# A helical minibinder against ribonuclease VapC

The binder covered a largely nonpolar surface of ribonuclease VapC from Longimicrobium. There, target helices presented leucine, methionine and arginine side chains, and neighbouring loops supplied prolines and phenylalanines.

Target sequence: MIVVDTNVIAYLIIDTPHTDDARRVVAKEGRWSAPLLWRSELRNVLIGYIRRGSVTYEEAMEGIRVAERLLADTSMEVDHADVLQLALMSGCTTYDCEFVAVARAAGVPLVTADRKLLAAFPFLAVAPEVFAPAFEN

Starting binder sequence: GEEEEEEERDLDRYMLLMNRLFMDFMVEIFRLLFSDDGDGDEELFEKMKEKAEELYEEYKEKLEEVKDDEEFEELMEEVKEEFEEMKKEVEKQN

All structures and outcomes were computed rather than measured, each effect coming from a comparison of predicted interfaces. Every variant was made from the best design so far, the incumbent, and judged against it.

## The periphery near target Lys28

The mutation p.Asp12Glu lengthened an acidic residue in binder helix 1 that had no steady contact with the target. Under it, the predicted interface became neither stronger nor weaker. Glu12 grazed target Lys28, and binder Arg31 settled against target Gln85, apparently to little effect.

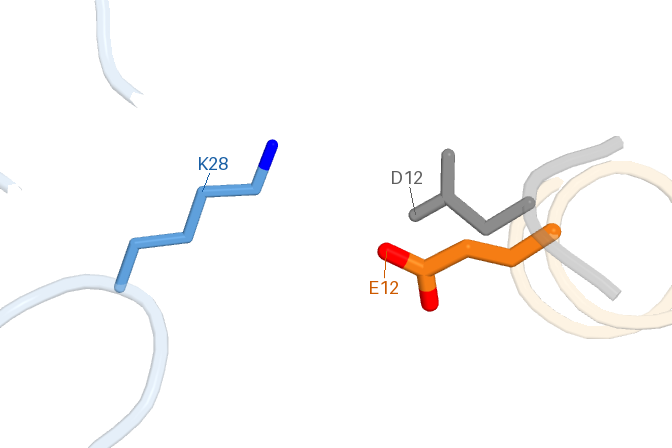
Close-up of p.Asp12Glu with target Lys28, showing the old side chain in gray, the new one in orange and the target in blue. Each close-up shows one of several predicted models, with close polar atoms joined by dashes; the text follows the consensus of the predictions, so the two can differ.

## The nonpolar patches at target Phe123 and Met89

In helix 2, p.Ala52Arg replaced a methyl group that lay against target Phe123. Per the model, it probably impaired recognition severely. The binder could not be placed reliably, so contacts offered no explanation, though a charge may have been costly beside the nonpolar ring.

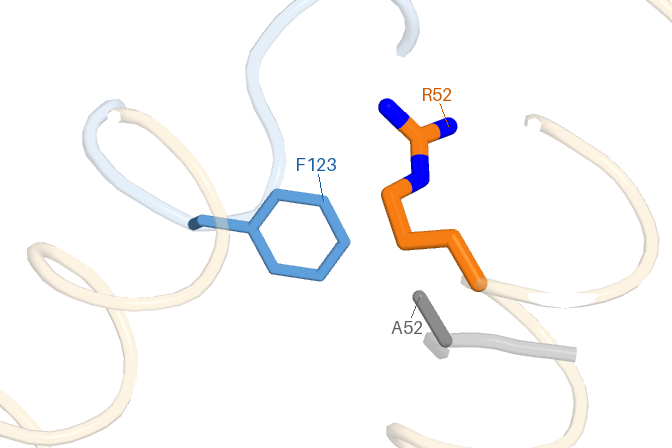
The p.Ala52Arg site beside target Phe123.

The mutation p.Phe30Ile removed a helix 1 ring that rested on target Gln85, Leu88 and Met89. Relative to the incumbent, predicted binding deteriorated sharply. No trustworthy arrangement of the complex emerged; presumably the shorter, branched isoleucine could not cover the same patch.

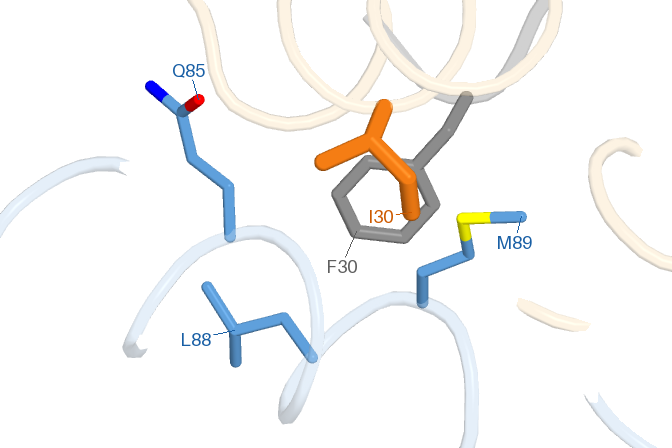
The p.Phe30Ile site with target Gln85, Leu88 and Met89.

Also in helix 1, p.Phe22Leu replaced a ring that touched target Phe123. Given this mutation, the binder was expected to bind worse. Leu22 still met Phe123, and new contacts joined binder Arg31 to target Gln85 and binder Lys49 to the backbone of target Ala120. The decline despite these gains suggested that ring-to-ring packing mattered here.

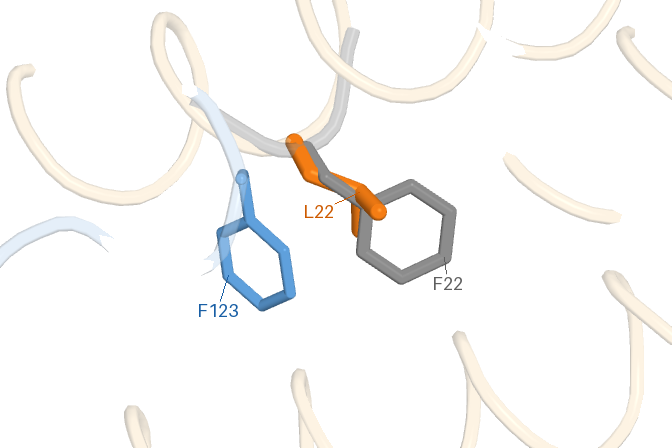
Close-up of p.Phe22Leu with target Phe123.

## The borders of the nonpolar surface

The mutation p.Arg20Tyr altered a helix 1 residue that only brushed target Gly107. Under it, the modelled interface became far weaker. The binder's placement was uncertain, and so light an original contact did not explain the loss.

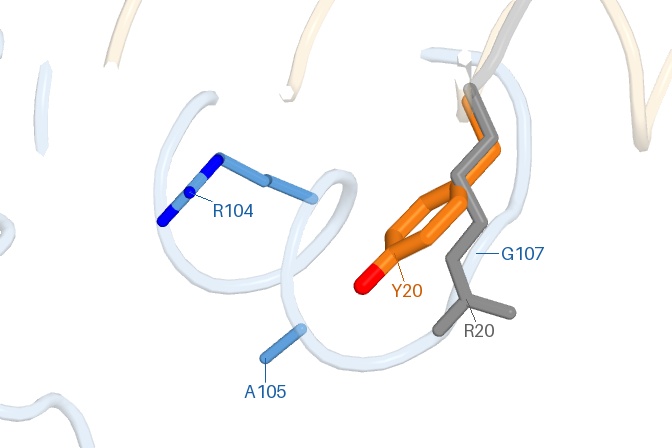
The p.Arg20Tyr site with target Arg104, Ala105 and Gly107.

In helix 2, p.Glu42Arg reversed the charge of a residue with no steady partner on the target. Per the model, it probably enhanced recognition. Arg42 formed hydrogen bonds to the backbone of target Leu88 and Met89. Arginine can donate to carbonyl oxygens where glutamate cannot, which likely accounted for the gain. This variant became the incumbent.

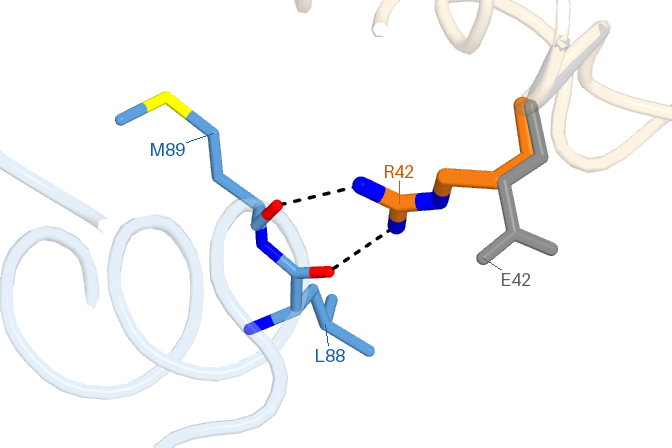
Close-up of p.Glu42Arg with target Leu88 and Met89.

The mutation p.Asn19Gly removed a helix 1 side chain that skimmed target Phe123. Relative to the new incumbent, predicted binding persisted essentially unchanged. Gly19 remained at the fringe of that ring, suggesting that the amide had contributed little. Binder Met23 lost contact with target Leu124, while binder Arg31 moved clear of the similarly charged target Arg104.

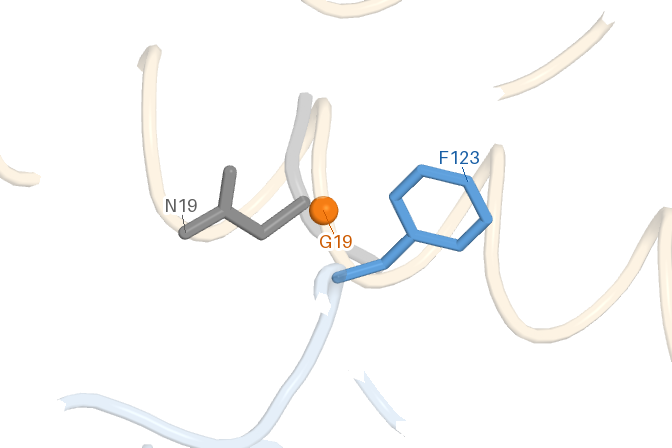
The p.Asn19Gly site near target Phe123.

The mutation p.Arg20Ile replaced an arginine that, in this incumbent, lay against target Gly107 and hydrogen-bonded to its backbone. Given isoleucine, the binder was expected to bind worse. Ile20 kept the packing but lost the bond. Together with the tyrosine result, this suggested that the loop suited a long, flexible hydrogen-bond donor.

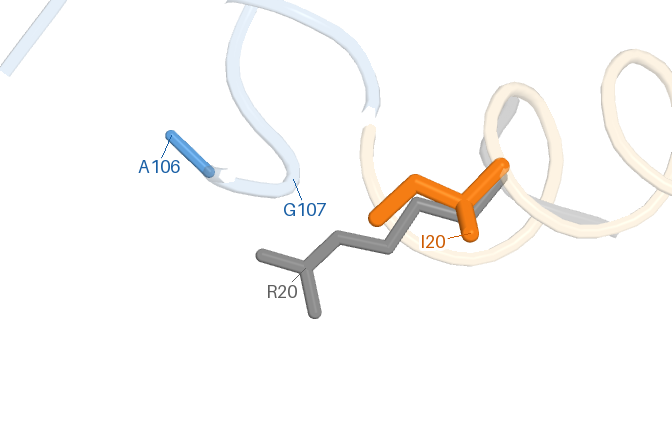
Close-up of p.Arg20Ile with target Ala106 and Gly107.

## The target helix bearing Leu88 and Met89

The mutation p.Phe30Ile recurred, now alongside binder Arg42, at a ring that covered target Leu88 and Met89. Under it, the predicted interface became far weaker. Again the binder found no dependable position, so the added arginine apparently could not compensate for the missing ring.

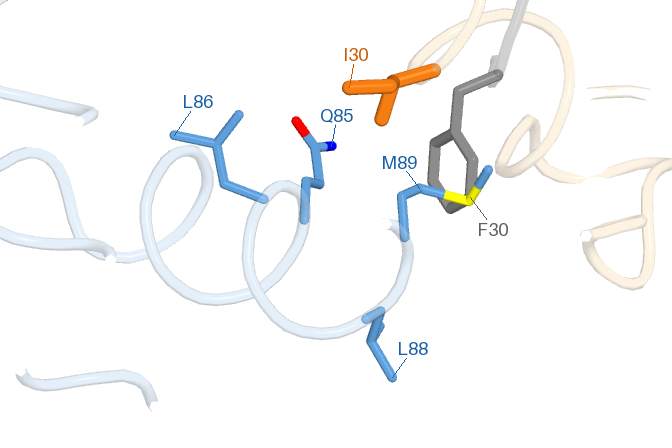
The p.Phe30Ile site with target Gln85, Leu86, Leu88 and Met89.

With p.Phe30Val, a smaller branched residue replaced the same ring over target Leu88 and Met89. Per the model, recognition probably suffered greatly. Val30 reached target Gln85 and Met89 but not Leu88, and binder Val27 lost its hold on Met89. A new salt bridge between binder Arg31 and target Asp82 seemingly could not offset the thinner nonpolar packing.

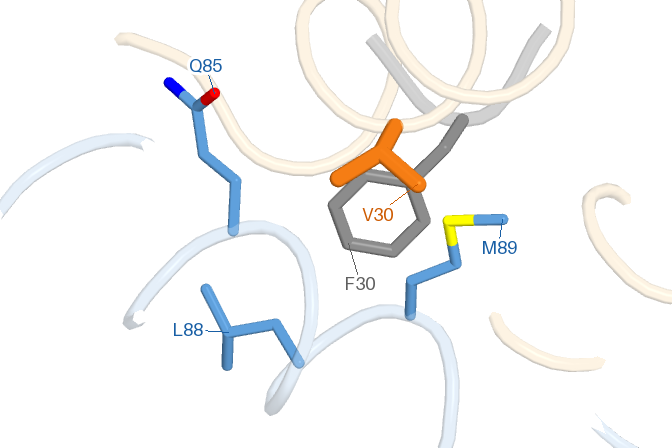
Close-up of p.Phe30Val with target Gln85, Leu88 and Met89.

## The target segment from Ala119 to Phe123

In helix 2, p.Lys49Asn shortened a residue that hydrogen-bonded to the backbone of target Ala119 and lay along Ala120 and Pro122. Relative to the incumbent, computed binding deteriorated. Asn49 made only glancing contact with target Phe123, probably being too short to reach the lysine's partners. Binder Glu8 also came near the like charge of target Glu136.

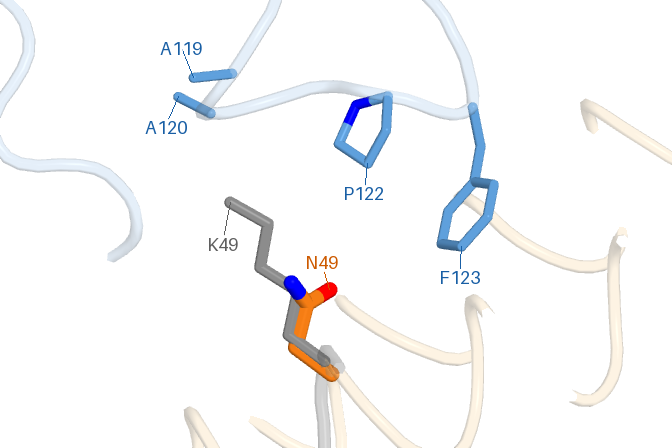
The p.Lys49Asn site with target Ala119, Ala120, Pro122 and Phe123.

The mutation p.Ala52Met enlarged the small helix 2 side chain touching target Phe123. Given methionine, the binder was expected to bind better. Met52 pressed against the same ring, and binder Met26 gained contact with target Met89. A flexible nonpolar chain plausibly filled the space more fully, implying that arginine's difficulty had been charge more than length. This variant, which retained Arg42, became the incumbent.

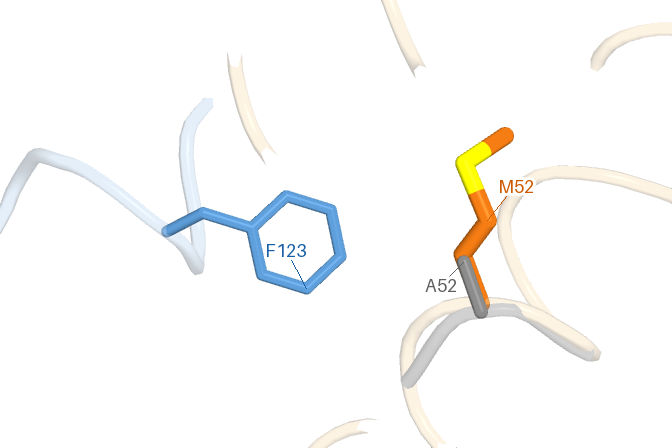
Close-up of p.Ala52Met with target Phe123.

One helical turn along, p.Tyr56Phe removed the hydroxyl from another neighbour of target Phe123. Under it, the modelled interface became neither stronger nor weaker. Phe56 preserved the contact, so the hydroxyl appeared dispensable.

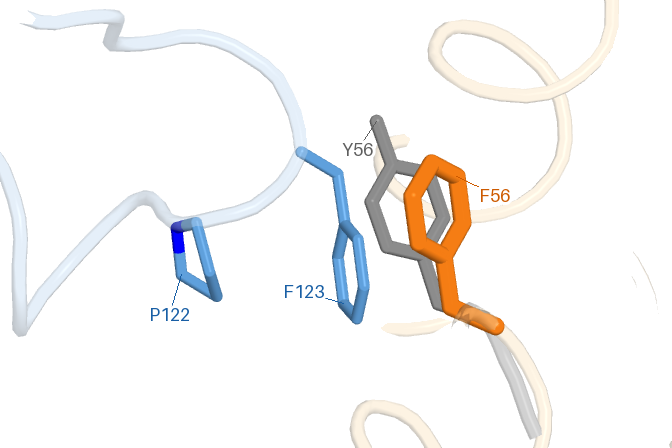
The p.Tyr56Phe site with target Pro122 and Phe123.

The mutation p.Lys49Phe replaced a lysine that now hydrogen-bonded to the backbone of target Ala119 and Ala120 while resting on Ala120 and Pro122. Per the model, it probably left recognition intact. Phe49 lacked those bonds but, unlike asparagine, still lay on Pro122, suggesting that nonpolar reach could suffice. Other shifts clouded this reading: binder Asp12 formed a salt bridge with target Lys28, binder Glu8 approached target Glu136, and binder Glu53 left target Pro122 and Phe123.

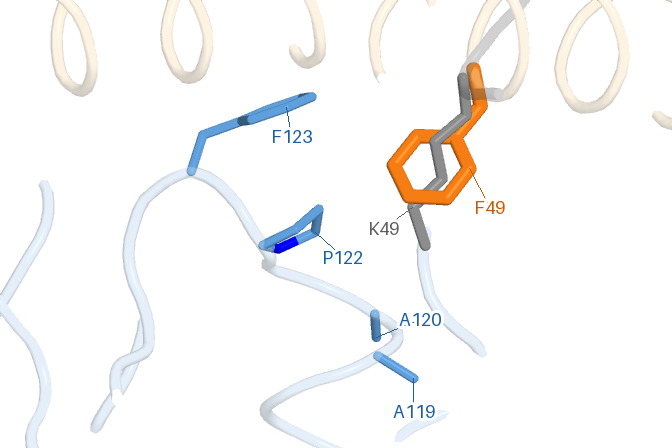
Close-up of p.Lys49Phe with target Ala119, Ala120, Pro122 and Phe123.

## Packing beside target Arg104 and Pro122

In helix 1, p.Val27Ile added a carbon to a side chain touching target Met89 and Arg104. Relative to the incumbent, predicted binding stayed about the same. Ile27 kept both partners, and binder Arg31 no longer sat close to Arg104. Either branched residue seemed to fit.

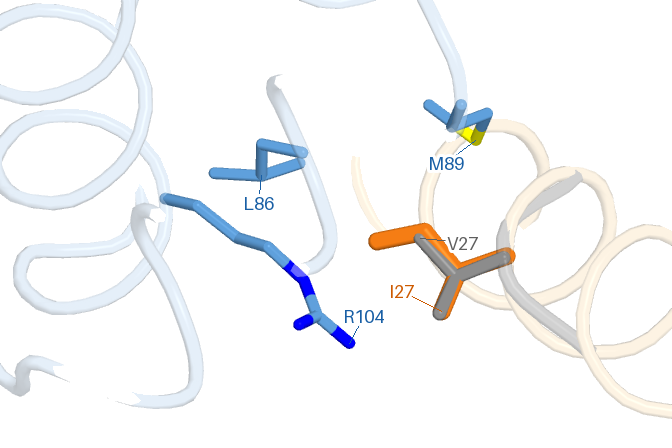
The p.Val27Ile site with target Leu86, Met89 and Arg104.

In helix 2, p.Glu53Val removed the charge from a residue lying against target Pro122 and Phe123. Given valine, the binder was expected to bind much as before. Val53 maintained both contacts, which probably relied on side-chain carbons rather than the carboxylate.

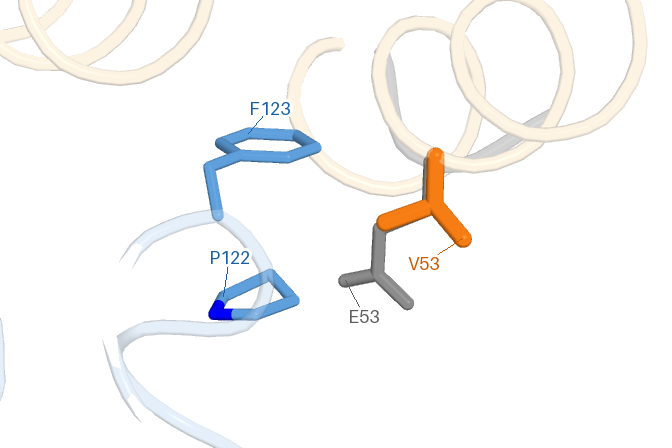
Close-up of p.Glu53Val with target Pro122 and Phe123.

## The interface as a whole

The best design was p.Glu42Arg+p.Ala52Met, and no other mutation was carried forward. Its interface was modelled with confidence, and its predicted binding was far better than that of the starting design.

Final binder sequence: GEEEEEEERDLDRYMLLMNRLFMDFMVEIFRLLFSDDGDGDRELFEKMKEKMEELYEEYKEKLEEVKDDEEFEELMEEVKEEFEEMKKEVEKQN

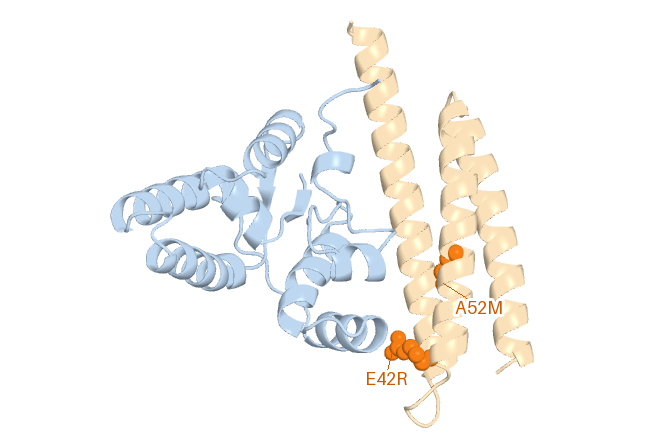
The final complex, with the target in pale blue, the binder in pale orange and the side chains of p.Glu42Arg+p.Ala52Met as orange spheres.

The predictions favored generous nonpolar coverage of two target patches. Binder Phe30 covered target Leu88 and Met89, with binder Met26, Val27 and Phe45 also meeting Met89. Target Phe123 was surrounded by binder Phe22, Met26, Met52, Glu53 and Tyr56. Among the residues tried, the model preferred aromatic rings at binder positions 22 and 30 and a long, uncharged chain at 52.

Around these patches, the predictions favored arginines at binder positions 20 and 42, donating hydrogen bonds to the target backbone, and a side chain at 49 large enough to reach target Pro122. Binder Asp24 formed a salt bridge with target Arg104, although its contribution went untested. Binder positions 12, 19, 27, 53 and 56 tolerated the mutations tried without clear gain. The model disfavored smaller aliphatic residues at 22 and especially 30, arginine at 52, tyrosine or isoleucine at 20, and a short polar residue at 49.